The target is an SMI1/KNR4 family protein from bacteria.

Target sequence: MEQLLTKTEMPEWFSYPREFLRIVEQNLLNFDPWIILEGERLRVRFGGLKKRYPNRNIIPFACREDNDDVACWDKNSRHQVIIIHDFASEGYEYVGKFDSFWDWLRTALEATIEYNE

Starting nanobody (VHH) sequence: EVQLVESGGGLVQPGGSLTLSCAASGFTVSDYPMAWYRQAPGKKRELVAGIKTDGITGWMDSVKGRFTISRDNAKNSVYLQMNSLRAEDTAVYYCATYIPRRGGSYYYYSLLWGQGTLVTVSS

The two are predicted to dock like this:
Amino acid sequence: MEQLLTKTEMPEWFSYPREFLRIVEQNLLNFDPWIILEGERLRVRFGGLKKRYPNRNIIPFACREDNDDVACWDKNSRHQVIIIHDFASEGYEYVGKFDSFWDWLRTALEATIEYNE
Amino acid sequence: EVQLVESGGGLVQPGGSLTLSCAASGFTVSDYPMAWYRQAPGKKRELVAGIKTDGITGWMDSVKGRFTISRDNAKNSVYLQMNSLRAEDTAVYYCATYIPRRGGSYYYYSLLWGQGTLVTVSS
Repeated sequence: MEQLLTKTEMPEWFSYPREFLRIVEQNLLNFDPWIILEGERLRVRFGGLKKRYPNRNIIPFACREDNDDVACWDKNSRHQVIIIHDFASEGYEYVGKFDSFWDWLRTALEATIEYNE
Repeated sequence: EVQLVESGGGLVQPGGSLTLSCAASGFTVSDYPMAWYRQAPGKKRELVAGIKTDGITGWMDSVKGRFTISRDNAKNSVYLQMNSLRAEDTAVYYCATYIPRRGGSYYYYSLLWGQGTLVTVSS
């Protein structure tokens, strides 16, 4: 099973950002409590999000291990990352956004540091 | 300083009801999104229900139709009304707020938690 979504699995509007691919290539996949989604977990989560939020066009790339929050790219917010409370009632799922993958990564690292202090 | 204190947990029979309270000090609850989380032994802490600053409420599928969050701004408190309780609702329940932080062109969230209150649903 491929680590990330393949071209046939991706929606037409989506391509992985280069900065994300660099992080994955360097095997930087665990920012406890955040973890990069890969393989079967990625596909199960992607399929689930499409069912639960059919009016959203989002691609998940990371999830929290301590809750159901998911970091996603959003078709309507180029370059931005949005955070979703997965399994929340429709209309409540949106948590917030980051202006870039790098901004999300800074937050993930801060969370990792706080978890180990 | 900034603090969240949960109360109202206890032992209740299946099908019963319980109201949890969360008193905030050091900040105004209407200024921040507020939520209830729960954690059962061996499981991750999961969101249960939440209320945004504009008053929009939400719930997780697992508690749909059974749990309701509310906010009382005069008492600076948030409540979780739990009805039709089941054994799988047994957990420590936490009140939480997402505090956004911003630096330059980015921002991130910090979570502030209370101490938790234990709810046990058992015959």

All structures, and all effects of a swap on binding, are computed rather than measured.

## Design 1: W59Y+Y107T

Relative to the starting nanobody, W59Y+Y107T is predicted to disfavor complex formation. Beforehand, W59 in CDR2 rests against target S89 and hydrogen-bonds to it through the backbone, while Y107 in CDR3 only grazes target K97 and F98. The variant cannot be placed reliably on the target, and the effects of the two swaps cannot be separated. The starting sequence remains the current lead.

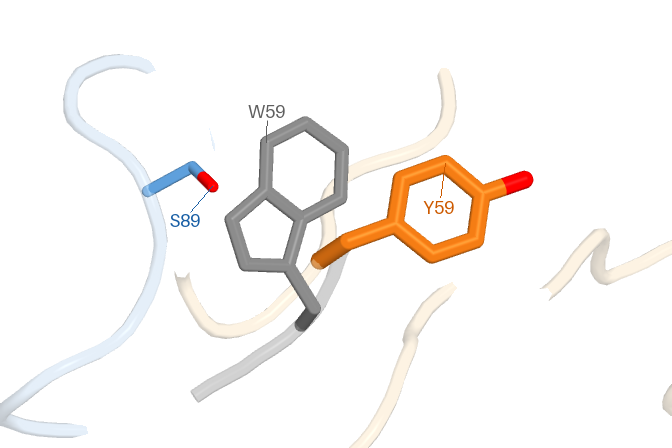
W59Y beside target S89, with the old side chain in gray, the new one in orange and the target residue in blue. Here and below, any dashes link polar atoms that lie close in one sampled model; the text counts only contacts that most of the models share.

## Design 2: G103R

G103R is expected to leave the strength of the interaction about the same. The CDR3 glycine has no persistent partner, whereas arginine lies against target E110 and forms a salt bridge with it. Binder Y108 also gains a hydrogen bond to target E114. The cost of desolvating and ordering a long side chain may offset these additions, and the swap is not kept.

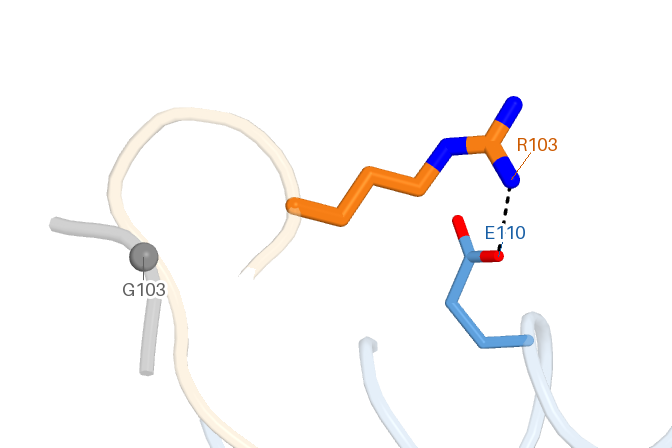
G103R and target E110, with the old binder superimposed on the new pose.

## Design 3: P33D

Relative to the current lead, P33D is predicted to bind better. Proline at this CDR1 position makes no stable contact, and aspartate only brushes target Y94 and V95. Binder K52, however, gains a hydrogen bond to the backbone of target Y92. The benefit may therefore be indirect, with aspartate helping to orient the lysine or the removal of proline relaxing the loop. P33D is carried forward.

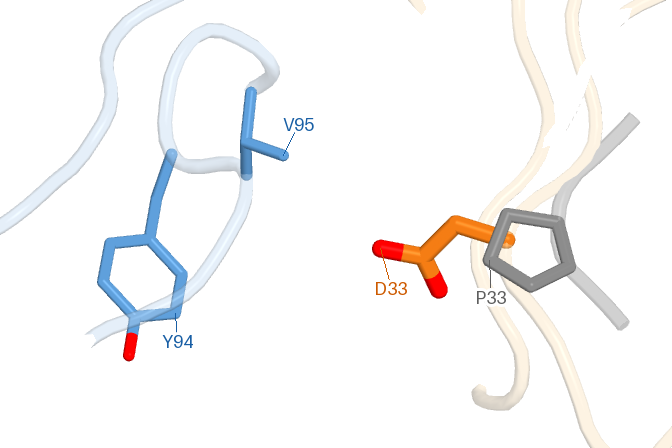
P33D with target Y94 and V95.

## Design 4: A35F+Y106D

Modelling suggests that A35F+Y106D leaves affinity far lower than before. In the current lead, A35 in CDR1 lightly contacts target Y92, and Y106 in CDR3 leans on target R106 while hydrogen-bonding to target E110. No dependable pose emerges for the variant. Phenylalanine may crowd a small space, and aspartate may be repelled by target E110, but neither effect is isolated. Both swaps are dropped.

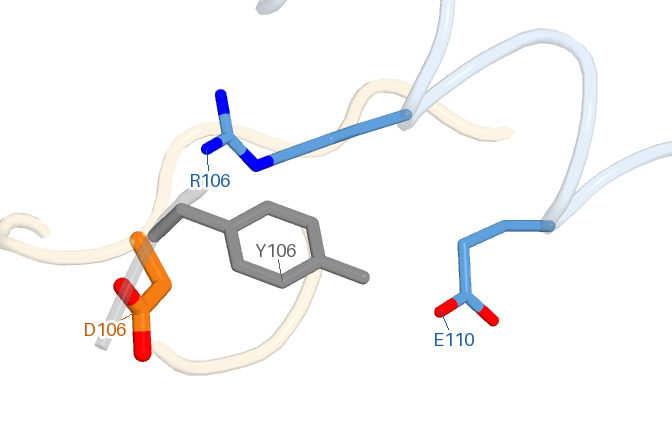
Y106D with target R106 and E110, the variant overlaid on the earlier design's pose.

## Design 5: G58L

Compared with the current lead, G58L seems in the calculations to disfavor complex formation strongly. G58 in CDR2 sits just within reach of target S89 and Y92, and the leucine variant has no well-defined binding mode. There may be too little room for a branched side chain, or the backbone may need a conformation that glycine adopts more easily. Glycine is retained.

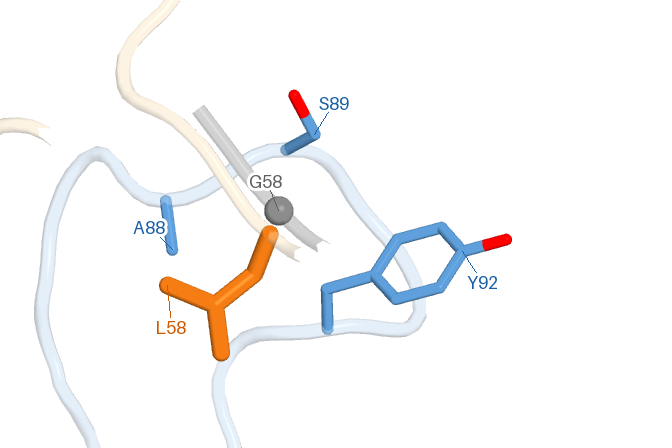
G58L near target A88, S89 and Y92.

## Design 6: D33V

The main point about D33V is that it weakens the predicted interaction. Valine in CDR1 packs against target V95, and binder Y37 gains contact with target H85. However, binder K52 trades its hydrogen bonds to the backbone of target Y92 and Y94 for one to that of target G91, and binder R101 loses its salt bridge to target E114. The added packing apparently fails to repay the disturbed polar contacts, so D33 stays.

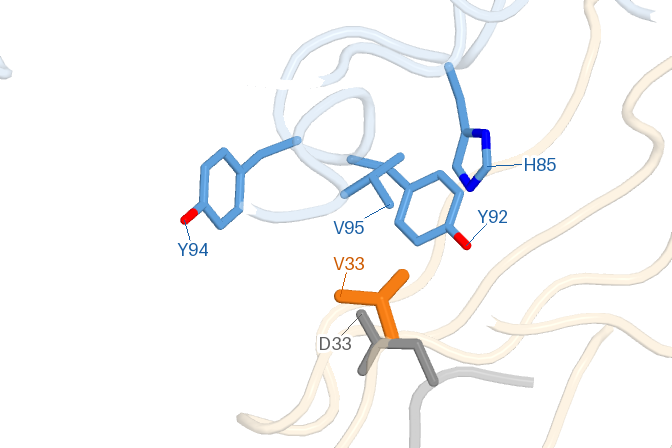
D33V among target H85, Y92, Y94 and V95.

## Design 7: G50D

Against the current lead, G50D is expected to bind far worse. G50 in CDR2 makes only glancing contact with target Y92, and the variant yields no trustworthy complex. One plausible reading is that the lack of a side chain leaves room for the target's tyrosine ring, where aspartate would introduce both bulk and a poorly solvated charge. The swap is discarded.

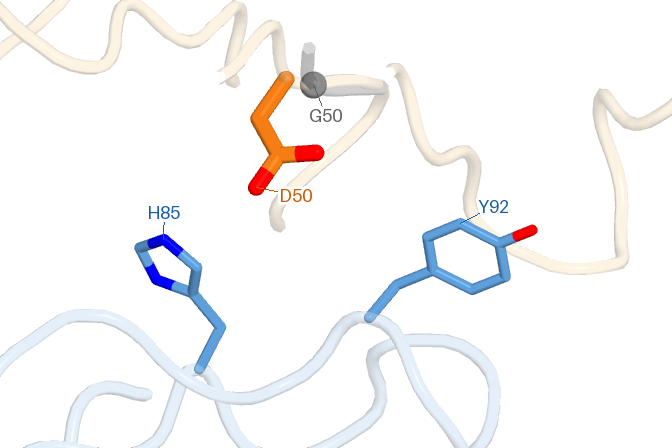
G50D with target H85 and Y92.

## Design 8: G50N+R101Q

With G50N+R101Q, computed affinity ends up much lower than before. The swaps replace the CDR2 glycine next to target Y92 and the CDR3 arginine that pairs with target E114, and the resulting pose is uncertain. Asparagine is neutral, so the outcome is consistent with a size limit at binder position 50, although removal of the arginine's charge may also contribute. Neither swap is kept.

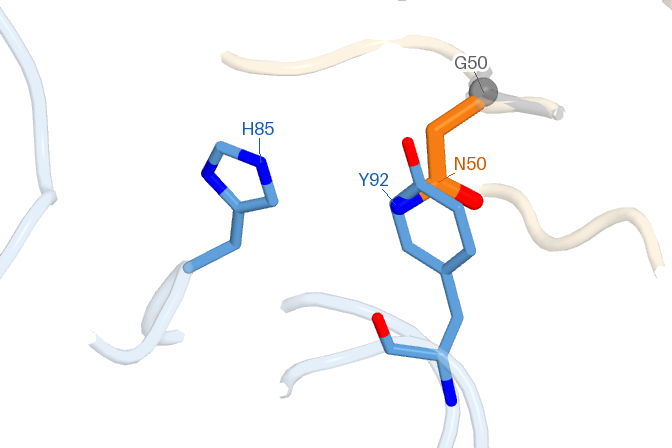
G50N with target H85 and Y92, the variant superimposed on the earlier design's pose.

## Design 9: K52A

Relative to the current lead, K52A is predicted to disfavor complex formation by a wide margin. K52 in CDR2 lies along target Y92 and donates hydrogen bonds to the backbone of target Y92 and Y94. Lysine suits this site because it combines a long nonpolar stem with a terminal amine. The variant cannot be positioned with confidence, but alanine offers neither that reach nor a side-chain donor. Lysine is retained.

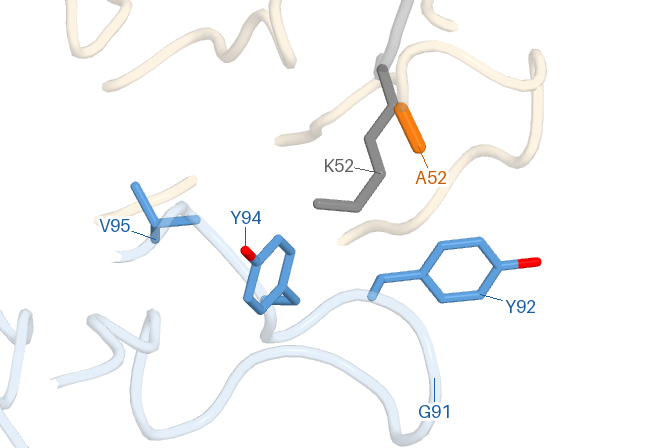
K52A with target G91, Y92, Y94 and V95.

## Design 10: L111D

The computed effect of L111D is to weaken the interaction greatly. L111 in CDR3 only skims target R64 and N67, and no reliable arrangement is found for the variant. Such light contacts do not explain so large a loss, particularly with a positive target residue nearby. Leucine may support the shape of CDR3, and it stays in the current lead.

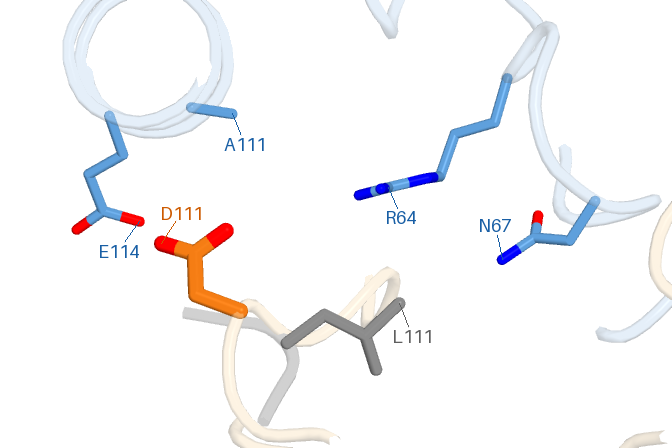
L111D with target R64, N67, A111 and E114, the variant overlaid on the earlier design's pose.

## Design 11: Y106F+Y108W

Y106F+Y108W is predicted to bind about as well as the current lead. In CDR3, F106 still rests on target R106 but lacks the hydroxyl that bonded to target E110. Binder W108 preserves the packing against target T107 and E110 and extends it to E114. Either both positions tolerate another aromatic ring, or a loss and a gain cancel. The pair is not adopted.

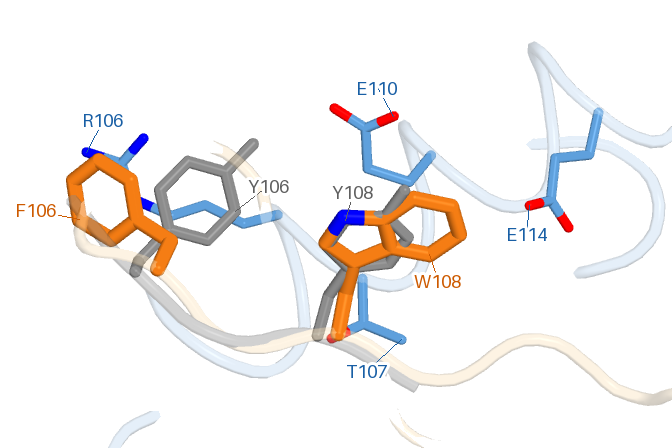
Y106F+Y108W against target R106, T107, E110 and E114.

## Design 12: T57F

The model suggests that T57F leaves affinity roughly where it was. Threonine in CDR2 grazes target Y92, and the larger phenylalanine makes only marginal contact with target S89 and Y92. Elsewhere, the salt bridge from binder R101 to target E114 disappears. Position 57 appears to be peripheral, with little surface for a ring to bury, and the current lead is unchanged.

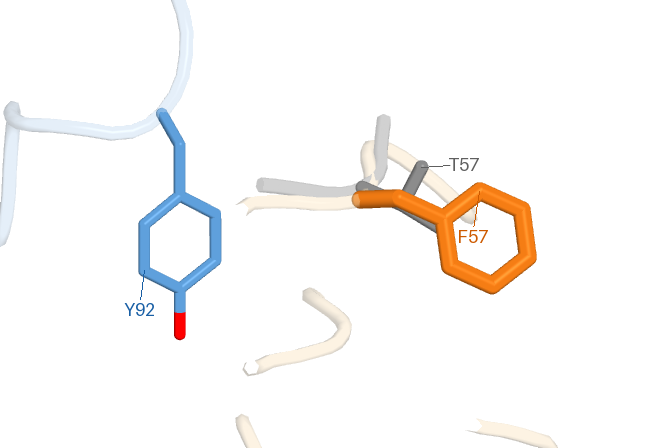
T57F beside target Y92.

## Design 13: Y109L

Compared with the current lead, Y109L is computed to favor complex formation strongly. Both residues at this CDR3 position pack against target F98, but with leucine the binder backbone also hydrogen-bonds to target T107. A smaller, wholly nonpolar side chain may let the loop seat more snugly. The gain comes despite loss of the salt bridge between binder R101 and target E114, suggesting that this pair is dispensable. Y109L joins P33D in the current lead.

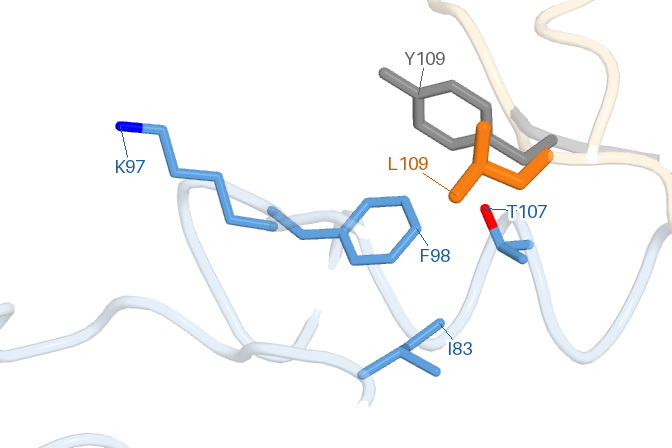
Y109L with target I83, K97, F98 and T107.

## Design 14: W59Y+Y108V

W59Y+Y108V is expected to weaken the interaction sharply. In CDR2, Y59 keeps a hydrogen bond from its backbone to target S89 but loses the packing and the backbone-to-backbone pairing seen with tryptophan. In CDR3, V108 still meets target T107 and E110 and adds target R106. Hydrogen bonds from binder K52 to the target Y92 backbone and from binder Y106 to target E110 are lost. Both loops are thus disturbed, so neither swap can be blamed alone, and neither is kept.

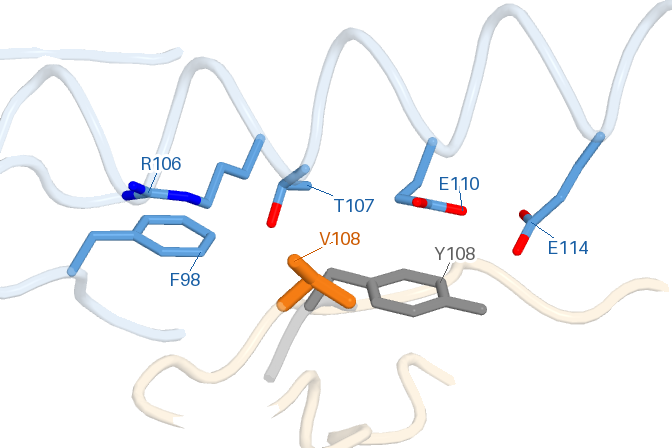
Y108V with target F98, R106, T107, E110 and E114.

## Design 15: W59Y+Y106F

Relative to the current lead, W59Y+Y106F is predicted to bind much worse. Binder Y59 again holds target S89 less completely, and binder F106 stays on target R106 without bonding to target E110. The backbones of binder M34 and I51 gain hydrogen bonds to target Y92, while binder K52 loses its own. Y106F was tolerated alongside Y108W, and every design containing W59Y has fared worse, which implicates the tryptophan swap without isolating it. Both swaps are set aside.

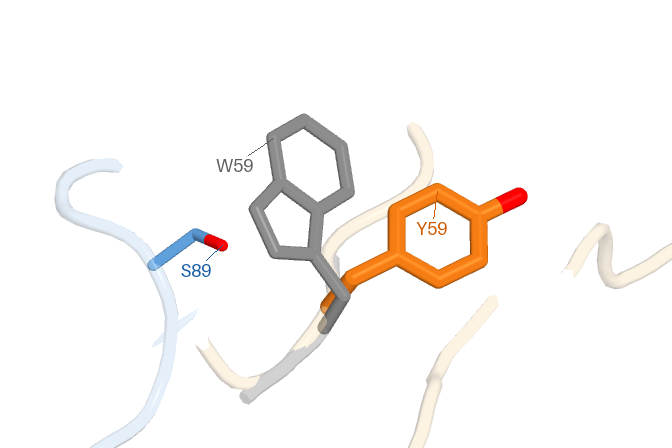
W59Y next to target S89.

## Design 16: A35G+G103R

Modelling suggests that A35G+G103R leaves affinity higher than before. Glycine in CDR1 gives up alanine's slight contact with target Y92, while R103 in CDR3 packs and forms a salt bridge with target E110. The backbone of binder I51 gains a hydrogen bond to target Y92. In the framework, Y37 loses contacts with target N67 and H85, L47 leaves target A88, and E46 approaches the like-charged target D68.

G103R alone made little difference in an earlier background, so the benefit could come from extra room around target Y92, from the salt bridge in its new context, or from both. The two swaps are carried forward together.

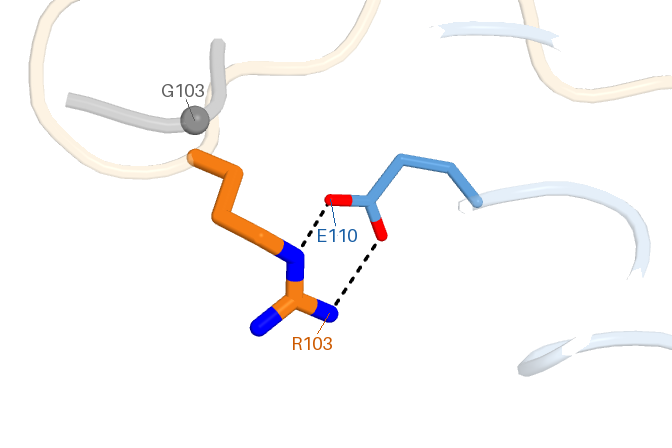
G103R beside target E110.

## Design 17: L109Y

Against the current lead, L109Y seems in the calculations to disfavor complex formation heavily. Leucine in CDR3 sits against target F98, whereas the restored tyrosine loses that packing and merely brushes target T107. This single reversal agrees with design 13 and supports the inference that a compact aliphatic group fits here better than a phenol ring. Leucine is retained.

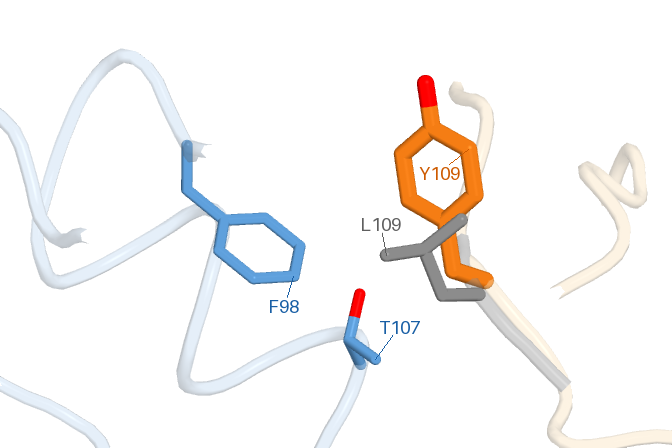
L109Y with target F98 and T107.

## Design 18: Y108P

The predicted consequence of Y108P is a far weaker interaction. Tyrosine in CDR3 spans target T107 and E110, but proline reaches only T107. Binder Y106 also loses its hydrogen bond to target E110, and binder L109 no longer packs against target F98. Proline's constrained backbone probably distorts this stretch of the loop, and the swap is rejected.

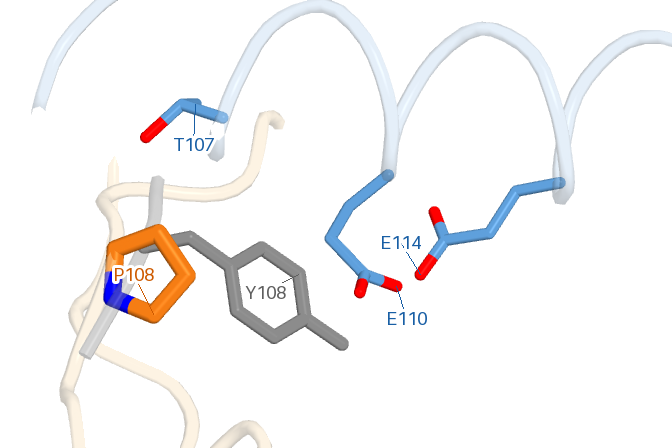
Y108P with target T107, E110 and E114.

## Final design and target preferences

The best design overall is design 16, which carries P33D+A35G+G103R+Y109L. It is predicted to bind far better than the starting nanobody, and its interface is modelled with confidence.

Final sequence: EVQLVESGGGLVQPGGSLTLSCAASGFTVSDYDMGWYRQAPGKKRELVAGIKTDGITGWMDSVKGRFTISRDNAKNSVYLQMNSLRAEDTAVYYCATYIPRRRGSYYYLSLLWGQGTLVTVSS

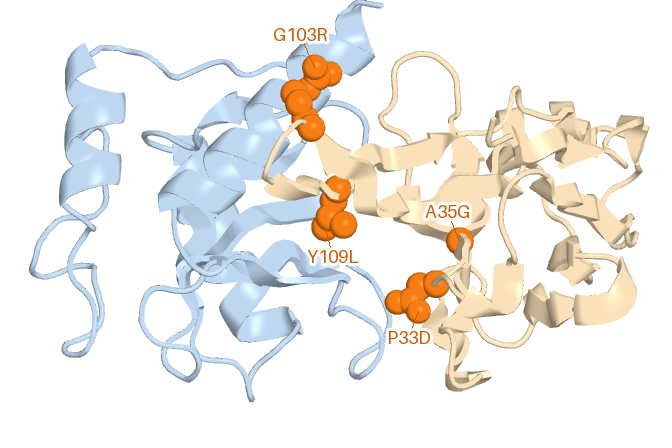
The whole final complex, with the target in pale blue, the binder in pale orange and side chains that differ from the start as orange spheres.

Along the target loop containing S89, Y92 and Y94, the predictions favor lysine at binder position 52 to reach the target backbone, and aspartate over proline or valine at 33. Tryptophan appears preferable to tyrosine at 59, although the evidence comes only from paired swaps. Binder positions 50 and 58 do best as glycine, and 35 probably needs to stay small.

Around target F98, R106, T107 and E110, the clearest preference is for leucine over tyrosine at binder position 109. Aromatic residues suit binder positions 106 and 108, and arginine at 103 complements target E110, with a predicted gain seen only alongside A35G. Binder L111 rests on target R64 and is best left nonpolar. Unvaried binder residues complete the modelled interface, including K44 and R45 at target D66 to D68, L47 at target H85 and Y92, Y98 at target D69 and V95, and S110 at target E114.

The predictions argue against adding bulk at binder positions 50 and 58, truncating K52, or placing proline at 108 or aspartate at 111. Overall, they favor swaps that preserve both the hydrogen bonds to the target's Y92 loop and the packing of CDR3 against target F98.